The C-terminal domain of a bacterial RapZ-like protein presented a mixed chemical problem. The site was built largely from loops, with lysine and arginine side chains lying among aromatic rings, a leucine and exposed backbone, so a nanobody had to accommodate charged and greasy surfaces side by side.

Target sequence: MQKLTLISFGFKYGIPNANYYFDVSFAKNPARESRWSLFDQPDNAMMDYVLSQPKVEDFINALLPMLDVIITLDDDARIALGCNAGRHRSAIIVEHVASKIRAKGIDVEVIHREWKK

Starting nanobody: EVQLVESGGRLVRTGGSLRLSCAASGLTSDKYLMSWFRQAPGKEREVVADIDISSGGTWHADFVKGRFTISRDNAKNTVYLQMNSLKPEDTAVYYCARLDLGPNRDTMHWGQGTQVTVSS

Modelled complex:
Amino acid sequence: MQKLTLISFGFKYGIPNANYYFDVSFAKNPARESRWSLFDQPDNAMMDYVLSQPKVEDFINALLPMLDVIITLDDDARIALGCNAGRHRSAIIVEHVASKIRAKGIDVEVIHREWKK
Amino acid sequence: EVQLVESGGRLVRTGGSLRLSCAASGLTSDKYLMSWFRQAPGKEREVVADIDISSGGTWHADFVKGRFTISRDNAKNTVYLQMNSLKPEDTAVYYCARLDLGPNRDTMHWGQGTQVTVSS
């Protein structure tokens, strides 16, 4: 059975073992906004802030077809998305992508490495 | 132009204490994260502790929890690392770093480092 593992991580804490890596640091960091700090957990407003960025929309629209290819290449692929601290941008994008893939009936495991501490 | 100057590194005995300082200059942003990293000979740099300057929130690596504490004095644009219960394994060059939270990529600025040597 096809399975994907999506991992969010922070580059500053070291790169995890995975088969595929994407740097999502291009997204505007919500922690720049006065209403949030780097250590706040994502809320709905923060998720909207990240996911509504045109560059993030473009990235996700390209990533989803790429993941369709990847599941034909590997039965148990590990895909890591990173930003500098790994708490917001990567975590939010991973959750959104996982939701889209699960809607297609694909088994997806999500690991938020910097939030499991 | 951002400049970070570390100080306070020296030779100390196992079990001793030391406080490192990082003075920042040439900056006007209030949204940034300050970090202490360390690099032992032959090893990769590793993050020791972080502090969000605006909120005061902190994070410490598991290998220093309960022994090291990051703190700040915003009036002096200075960040500290209080190091207690030092072990020979803590011997390293300690670097102060600043992560500017930019509208594009976040940018890292590094200090020159300060040597901490822990003798048995």

All structures and effects on binding described here were computed, and none was measured. Residues are numbered sequentially along each chain, without an antibody numbering scheme.

Round 1 made three swaps in the binder's CDR3: L101W, G102F and D106T. L101 had rested on target A31 and R32, G102 had grazed R32, and D106 had formed a hydrogen bond to target N29 and a salt bridge with R89. The modelled interface deteriorated sharply. The variant could not be placed reliably, and neither the added bulk nor the lost charge could be singled out as the cause.

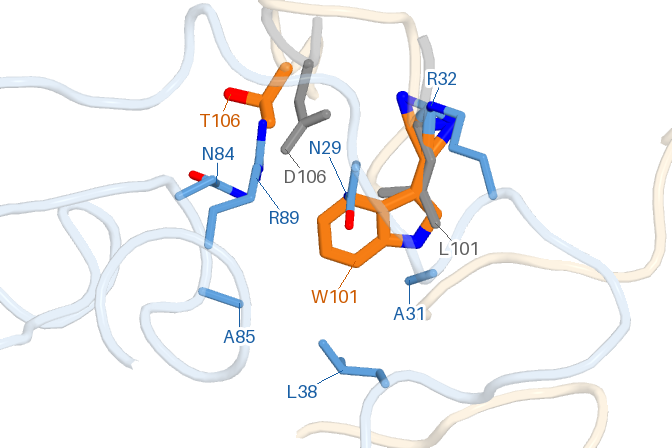
L101W and D106T near target N29, A31, R32 and R89, with old side chains in gray, new ones in orange and target residues in blue. Here and below, any dashes link polar atoms that lie close in one sampled model; the text goes by what most predictions agree on, which may be fewer bonds.

Round 2 paired W59E in CDR2 with R105Q in CDR3. The tryptophan had lain against target Y13 and F39, and the arginine had paired with target D23 and touched S25. The combination was predicted to be neutral, and the starting design was kept. E59 still touched F39 and formed a salt bridge with target R87, while Q105 made no lasting contact, so a gain and a loss may have cancelled.

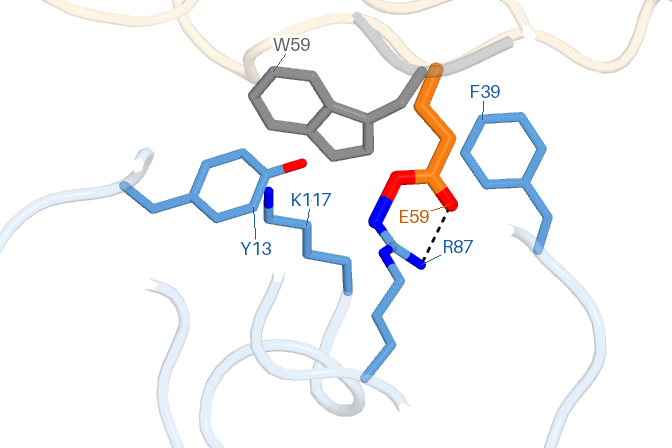
W59E among target Y13, F39 and R87.

In round 3, W59Y alone changed the ring lying against target Y13 and F39. Predicted binding was essentially unchanged, and the swap was not kept. Tyrosine reached the same partners, suggesting that the smaller ring was sufficient.

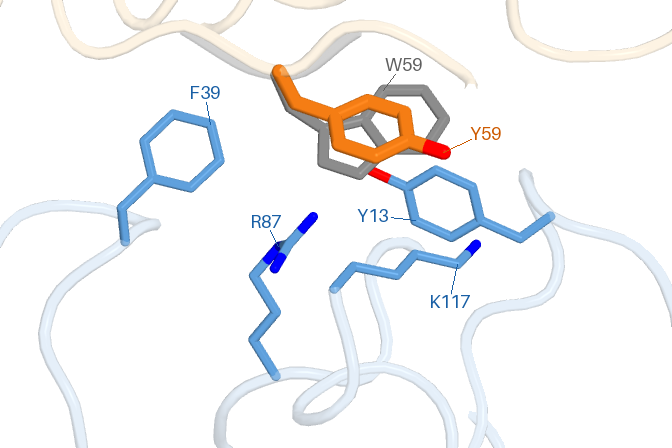
W59Y beside target Y13 and F39.

Round 4 tried G102Y, at the CDR3 glycine that brushed target R32. The result was a predicted loss. Tyrosine made no more than glancing contact either, so the contacts did not explain it; perhaps the loop needed glycine's backbone freedom.

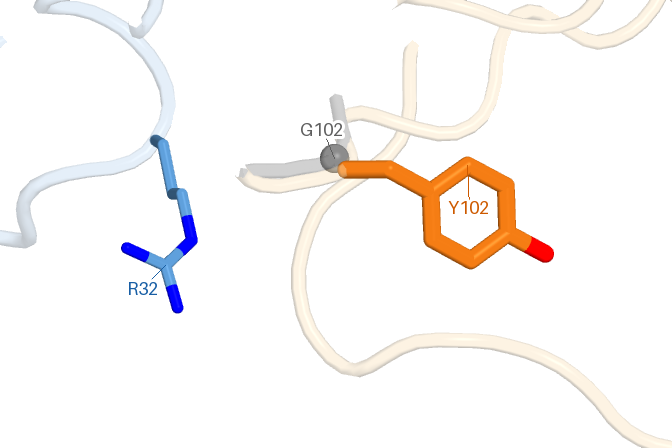
G102Y next to target R32.

Round 5 introduced K31Y in CDR1, where the lysine had hydrogen-bonded to the backbone of target A31 and W36 and leaned on R32. This swap was expected to reduce affinity. Tyrosine stayed against R32 but lost the hydrogen bonds, probably because a rigid phenol could not replace a flexible ammonium group among backbone carbonyls.

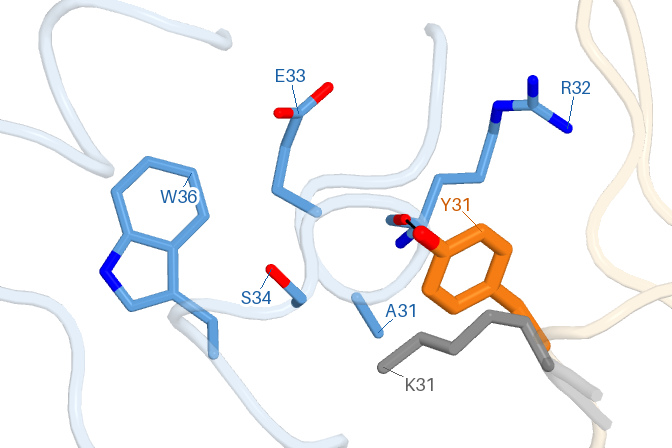
K31Y with target A31, R32, E33 and W36.

Round 6 shortened a CDR1 side chain that touched target L38, through L33V. The modelled interface improved, making this the best design so far. Valine kept the L38 contact, while binder K31 gained a hydrogen bond to the backbone of target E33 and binder D52 came against target S37. The smaller residue may have let its neighbours settle closer to the target.

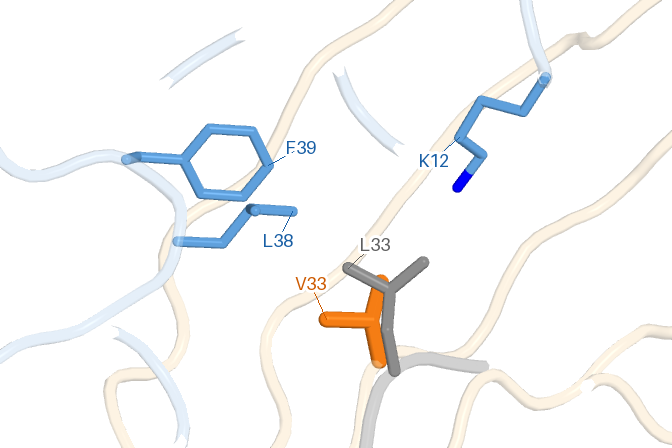
L33V near target K12, L38 and F39.

Working from the V33 design, round 7 combined D52M and G57F in CDR2 with G102D. D52 had nestled against target S37, L38 and F39 and hydrogen-bonded to the L38 backbone. G57 had skimmed F39, and the G102 backbone had bonded to target R32 in this model. A large predicted loss followed. No dependable binding geometry emerged, leaving the blame unassigned.

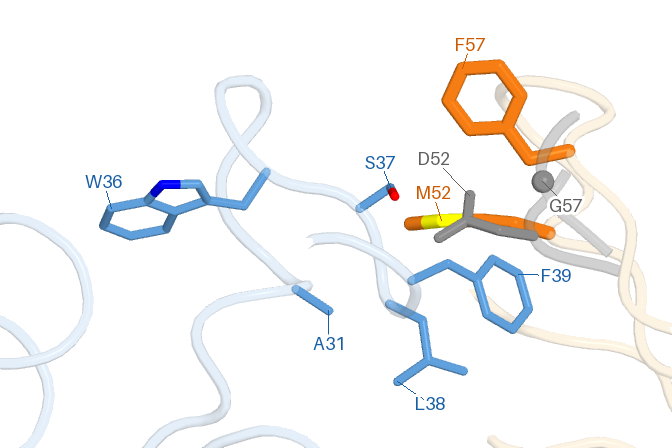
D52M and G57F by target W36, S37, L38 and F39.

Round 8 applied D52G alone, removing the side chain that lay along target S37, L38 and F39. It was predicted to be strongly deleterious. Although the resulting complex was too uncertain to read, the single swap marked D52 as important, plausibly because its carboxylate anchored CDR2 to the backbone of target L38.

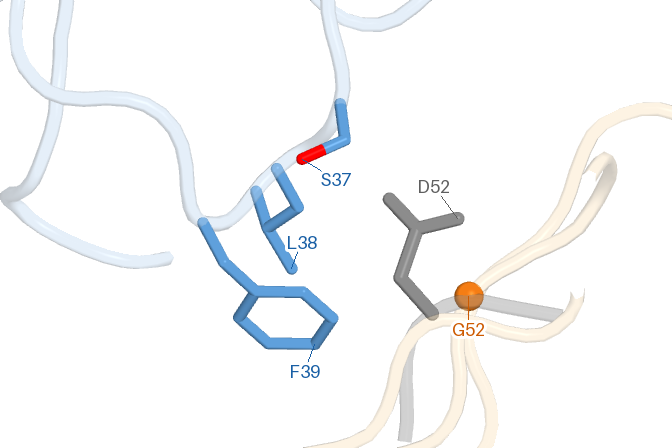
D52G alongside target S37, L38 and F39.

Round 9 brought together W59Y, L99Y and L101H. W59 had covered target Y13 and F39; in CDR3, L99 had touched target N84, and L101 had met target N29, A31 and R32. The set was expected to enhance affinity, and all three swaps joined V33 in the best design so far. Each residue kept its partners, while Y99 added a hydrogen bond to target R89 and H101 one to N29. Binder framework residue V47 also reached target K12. Since W59Y had been neutral earlier, the polar rings in CDR3 were the likelier source of the gain, though neither was tested alone.

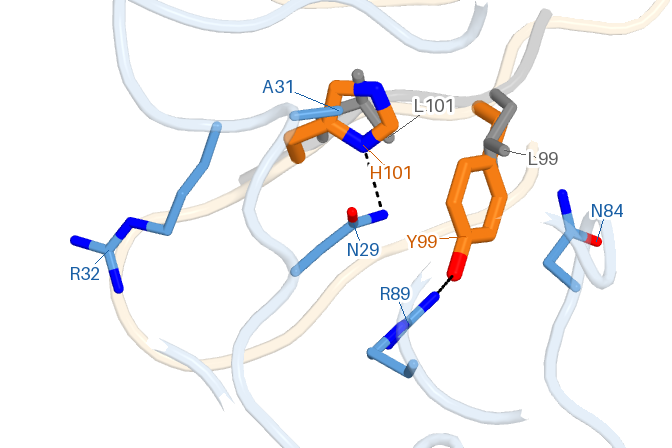
L101H and L99Y with target N29, R32, N84 and R89.

Round 10 removed two binder carboxylates with D52G and D106N. The first had held the backbone of target L38, and the second had engaged target N29 and R89. The modelled interface deteriorated severely, and no trustworthy arrangement was found. D52G had done similar damage alone, so this said little about D106N.

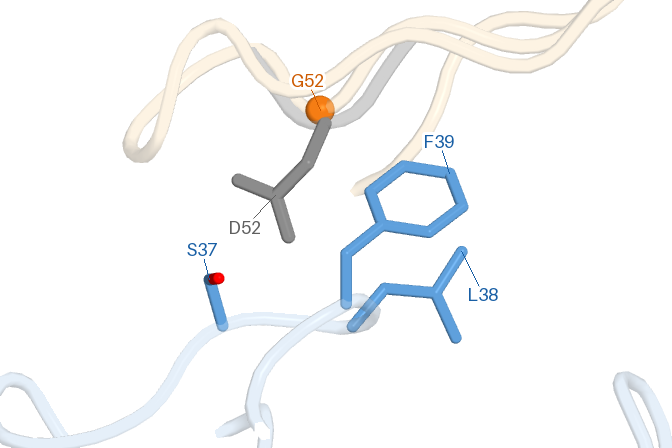
D52G near target S37, L38 and F39, with the variant superimposed on the earlier design's pose.

In round 11, D52S changed the aspartate beside target S37, L38 and F39, and Y59K replaced the ring on target Y13 and F39. Together they were expected to reduce affinity greatly. The binder's position was unresolved. Serine may have been too short to stand in for aspartate, and lysine may have been repelled by target R87.

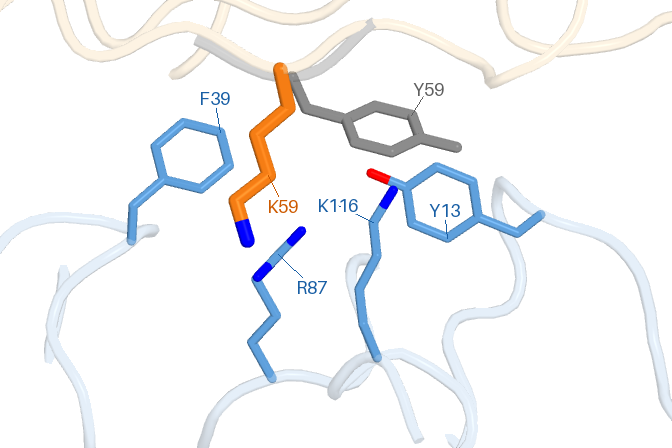
Y59K near target Y13, F39 and R87, overlaid on the earlier design's pose.

Round 12 put threonine at two CDR3 positions, G102T and D106T. The glycine had lightly touched target R32, and the aspartate had bonded to target N29 and R89. The predicted loss was large. With no credible complex to inspect, a stiffened loop and a missing salt bridge both remained possible explanations.

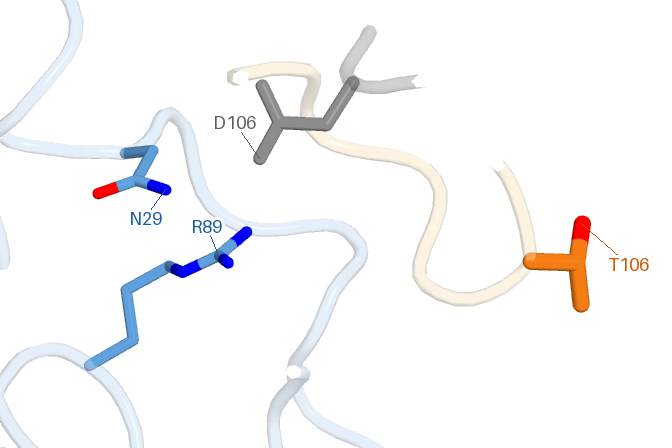
D106T with target N29 and R89, shown on the earlier design's pose.

Round 13 used D52E to lengthen the acid lying against target S37, L38 and F39. The swap was predicted to be deleterious. Glutamate kept the bond to the L38 backbone and added one to S37, but it left F39, and binder V33 lost touch with L38. The extra methylene probably disturbed a close fit, although less than removing the side chain had.

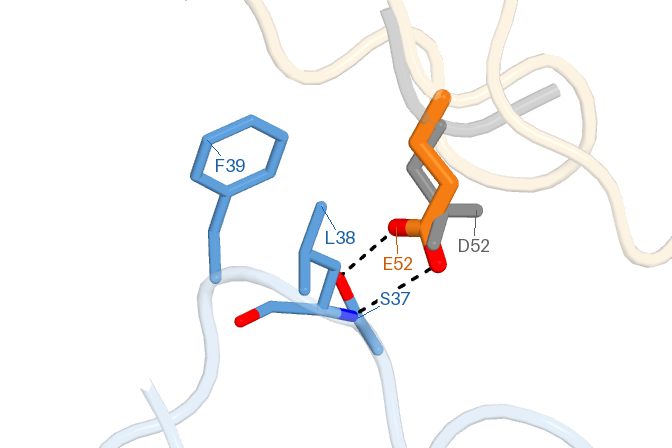
D52E against target S37, L38 and F39.

Round 14 combined D52E, at that same target loop, with S54N in CDR2 and N104Y in CDR3, where neither original residue had a steady partner. The modelled interface deteriorated. E52 behaved as before, N54 and Y104 found no lasting contacts, and binder K31 came against target E33. The glutamate seemed enough to account for the loss.

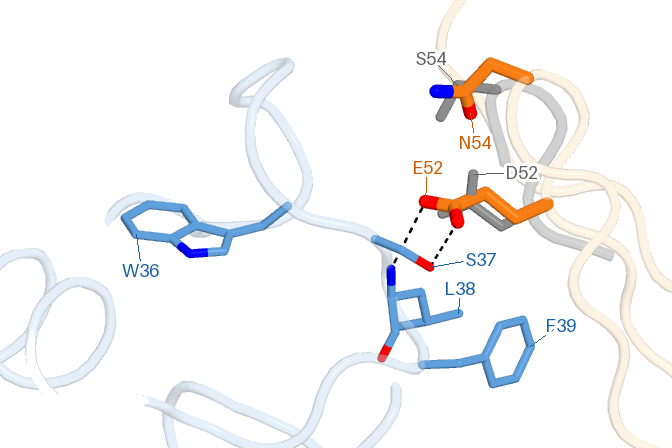
D52E and S54N near target W36, S37, L38 and F39.

Round 15 made the adjacent CDR3 swaps P103D and N104Y. The proline's backbone had hydrogen-bonded to target R32, while the asparagine had stayed clear of the target. The pair was predicted to be beneficial and was carried into the best design so far. Neither new residue held the target steadily. However, binder R105 recovered the salt bridge with target D23 seen at the start and touched F26, and binder D106 reached target N84, while binder D52 slipped off target S37. An indirect reshaping of CDR3 seemed likely, though the credit could not be given to either swap.

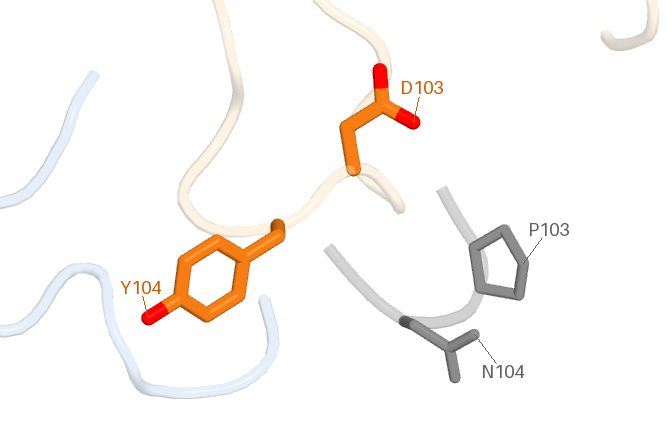
P103D and N104Y, with the old binder laid onto the new pose and no target residue near enough to draw.

Round 16 joined V33E to the reversions Y59W and H101L. V33 had touched target L38, Y59 had lain on target Y13 and F39, and H101 had bonded to target N29 while contacting A31, R32 and L38. A large predicted loss resulted. The binder's new glutamate formed salt bridges with target K12 and R87, and W59 kept the aromatic contacts, but L101 lacked the N29 bond. Binder R105 also let go of target D23 and F26, and binder D106 of target N84. The new ion pairs may not have repaid the cost of burying a charge beside L38 and loosening CDR3.

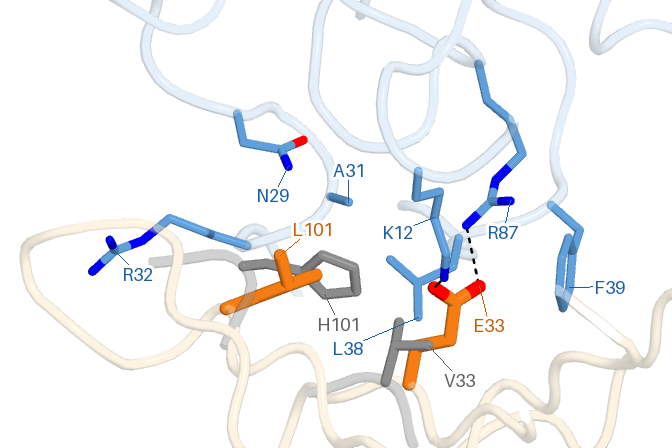
H101L and V33E among target K12, N29, R32, L38 and R87.

The best design overall came from round 15 and carried L33V, W59Y, L99Y, L101H, P103D and N104Y. Its interface was modelled with confidence and was predicted to be far better than the starting one.

Final nanobody: EVQLVESGGRLVRTGGSLRLSCAASGLTSDKYVMSWFRQAPGKEREVVADIDISSGGTYHADFVKGRFTISRDNAKNTVYLQMNSLKPEDTAVYYCARYDHGDYRDTMHWGQGTQVTVSS

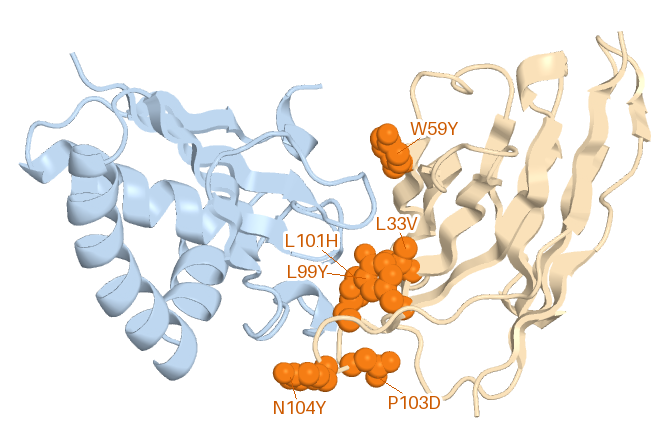
The whole final complex, with the target in pale blue, the binder in pale orange and side chains that differ from the start as orange spheres.

The predictions favored a binder that gripped the target's exposed backbone with lysine at position 31 and aspartate at 52, and set a small hydrophobic residue at 33 against target L38. Either tyrosine or tryptophan at 59 covered target Y13 and F39. Binder S35, F37, V47 and D50 surrounded target K12, though they were never varied. In CDR3, the preferred combination had polar rings at 99 and 101, glycine at 102, and D103 with Y104, while R105 and D106 paired with target D23 and R89.

The clearest things to avoid were removing or lengthening the side chain of binder D52 and placing tyrosine at 31 or 102. Replacing D106 or putting an acid at 33 also accompanied large predicted losses, but only alongside other swaps. In these models, extra salt bridges did not ensure a gain, and the target appeared to prefer polar groups of the right reach on closely fitting loops.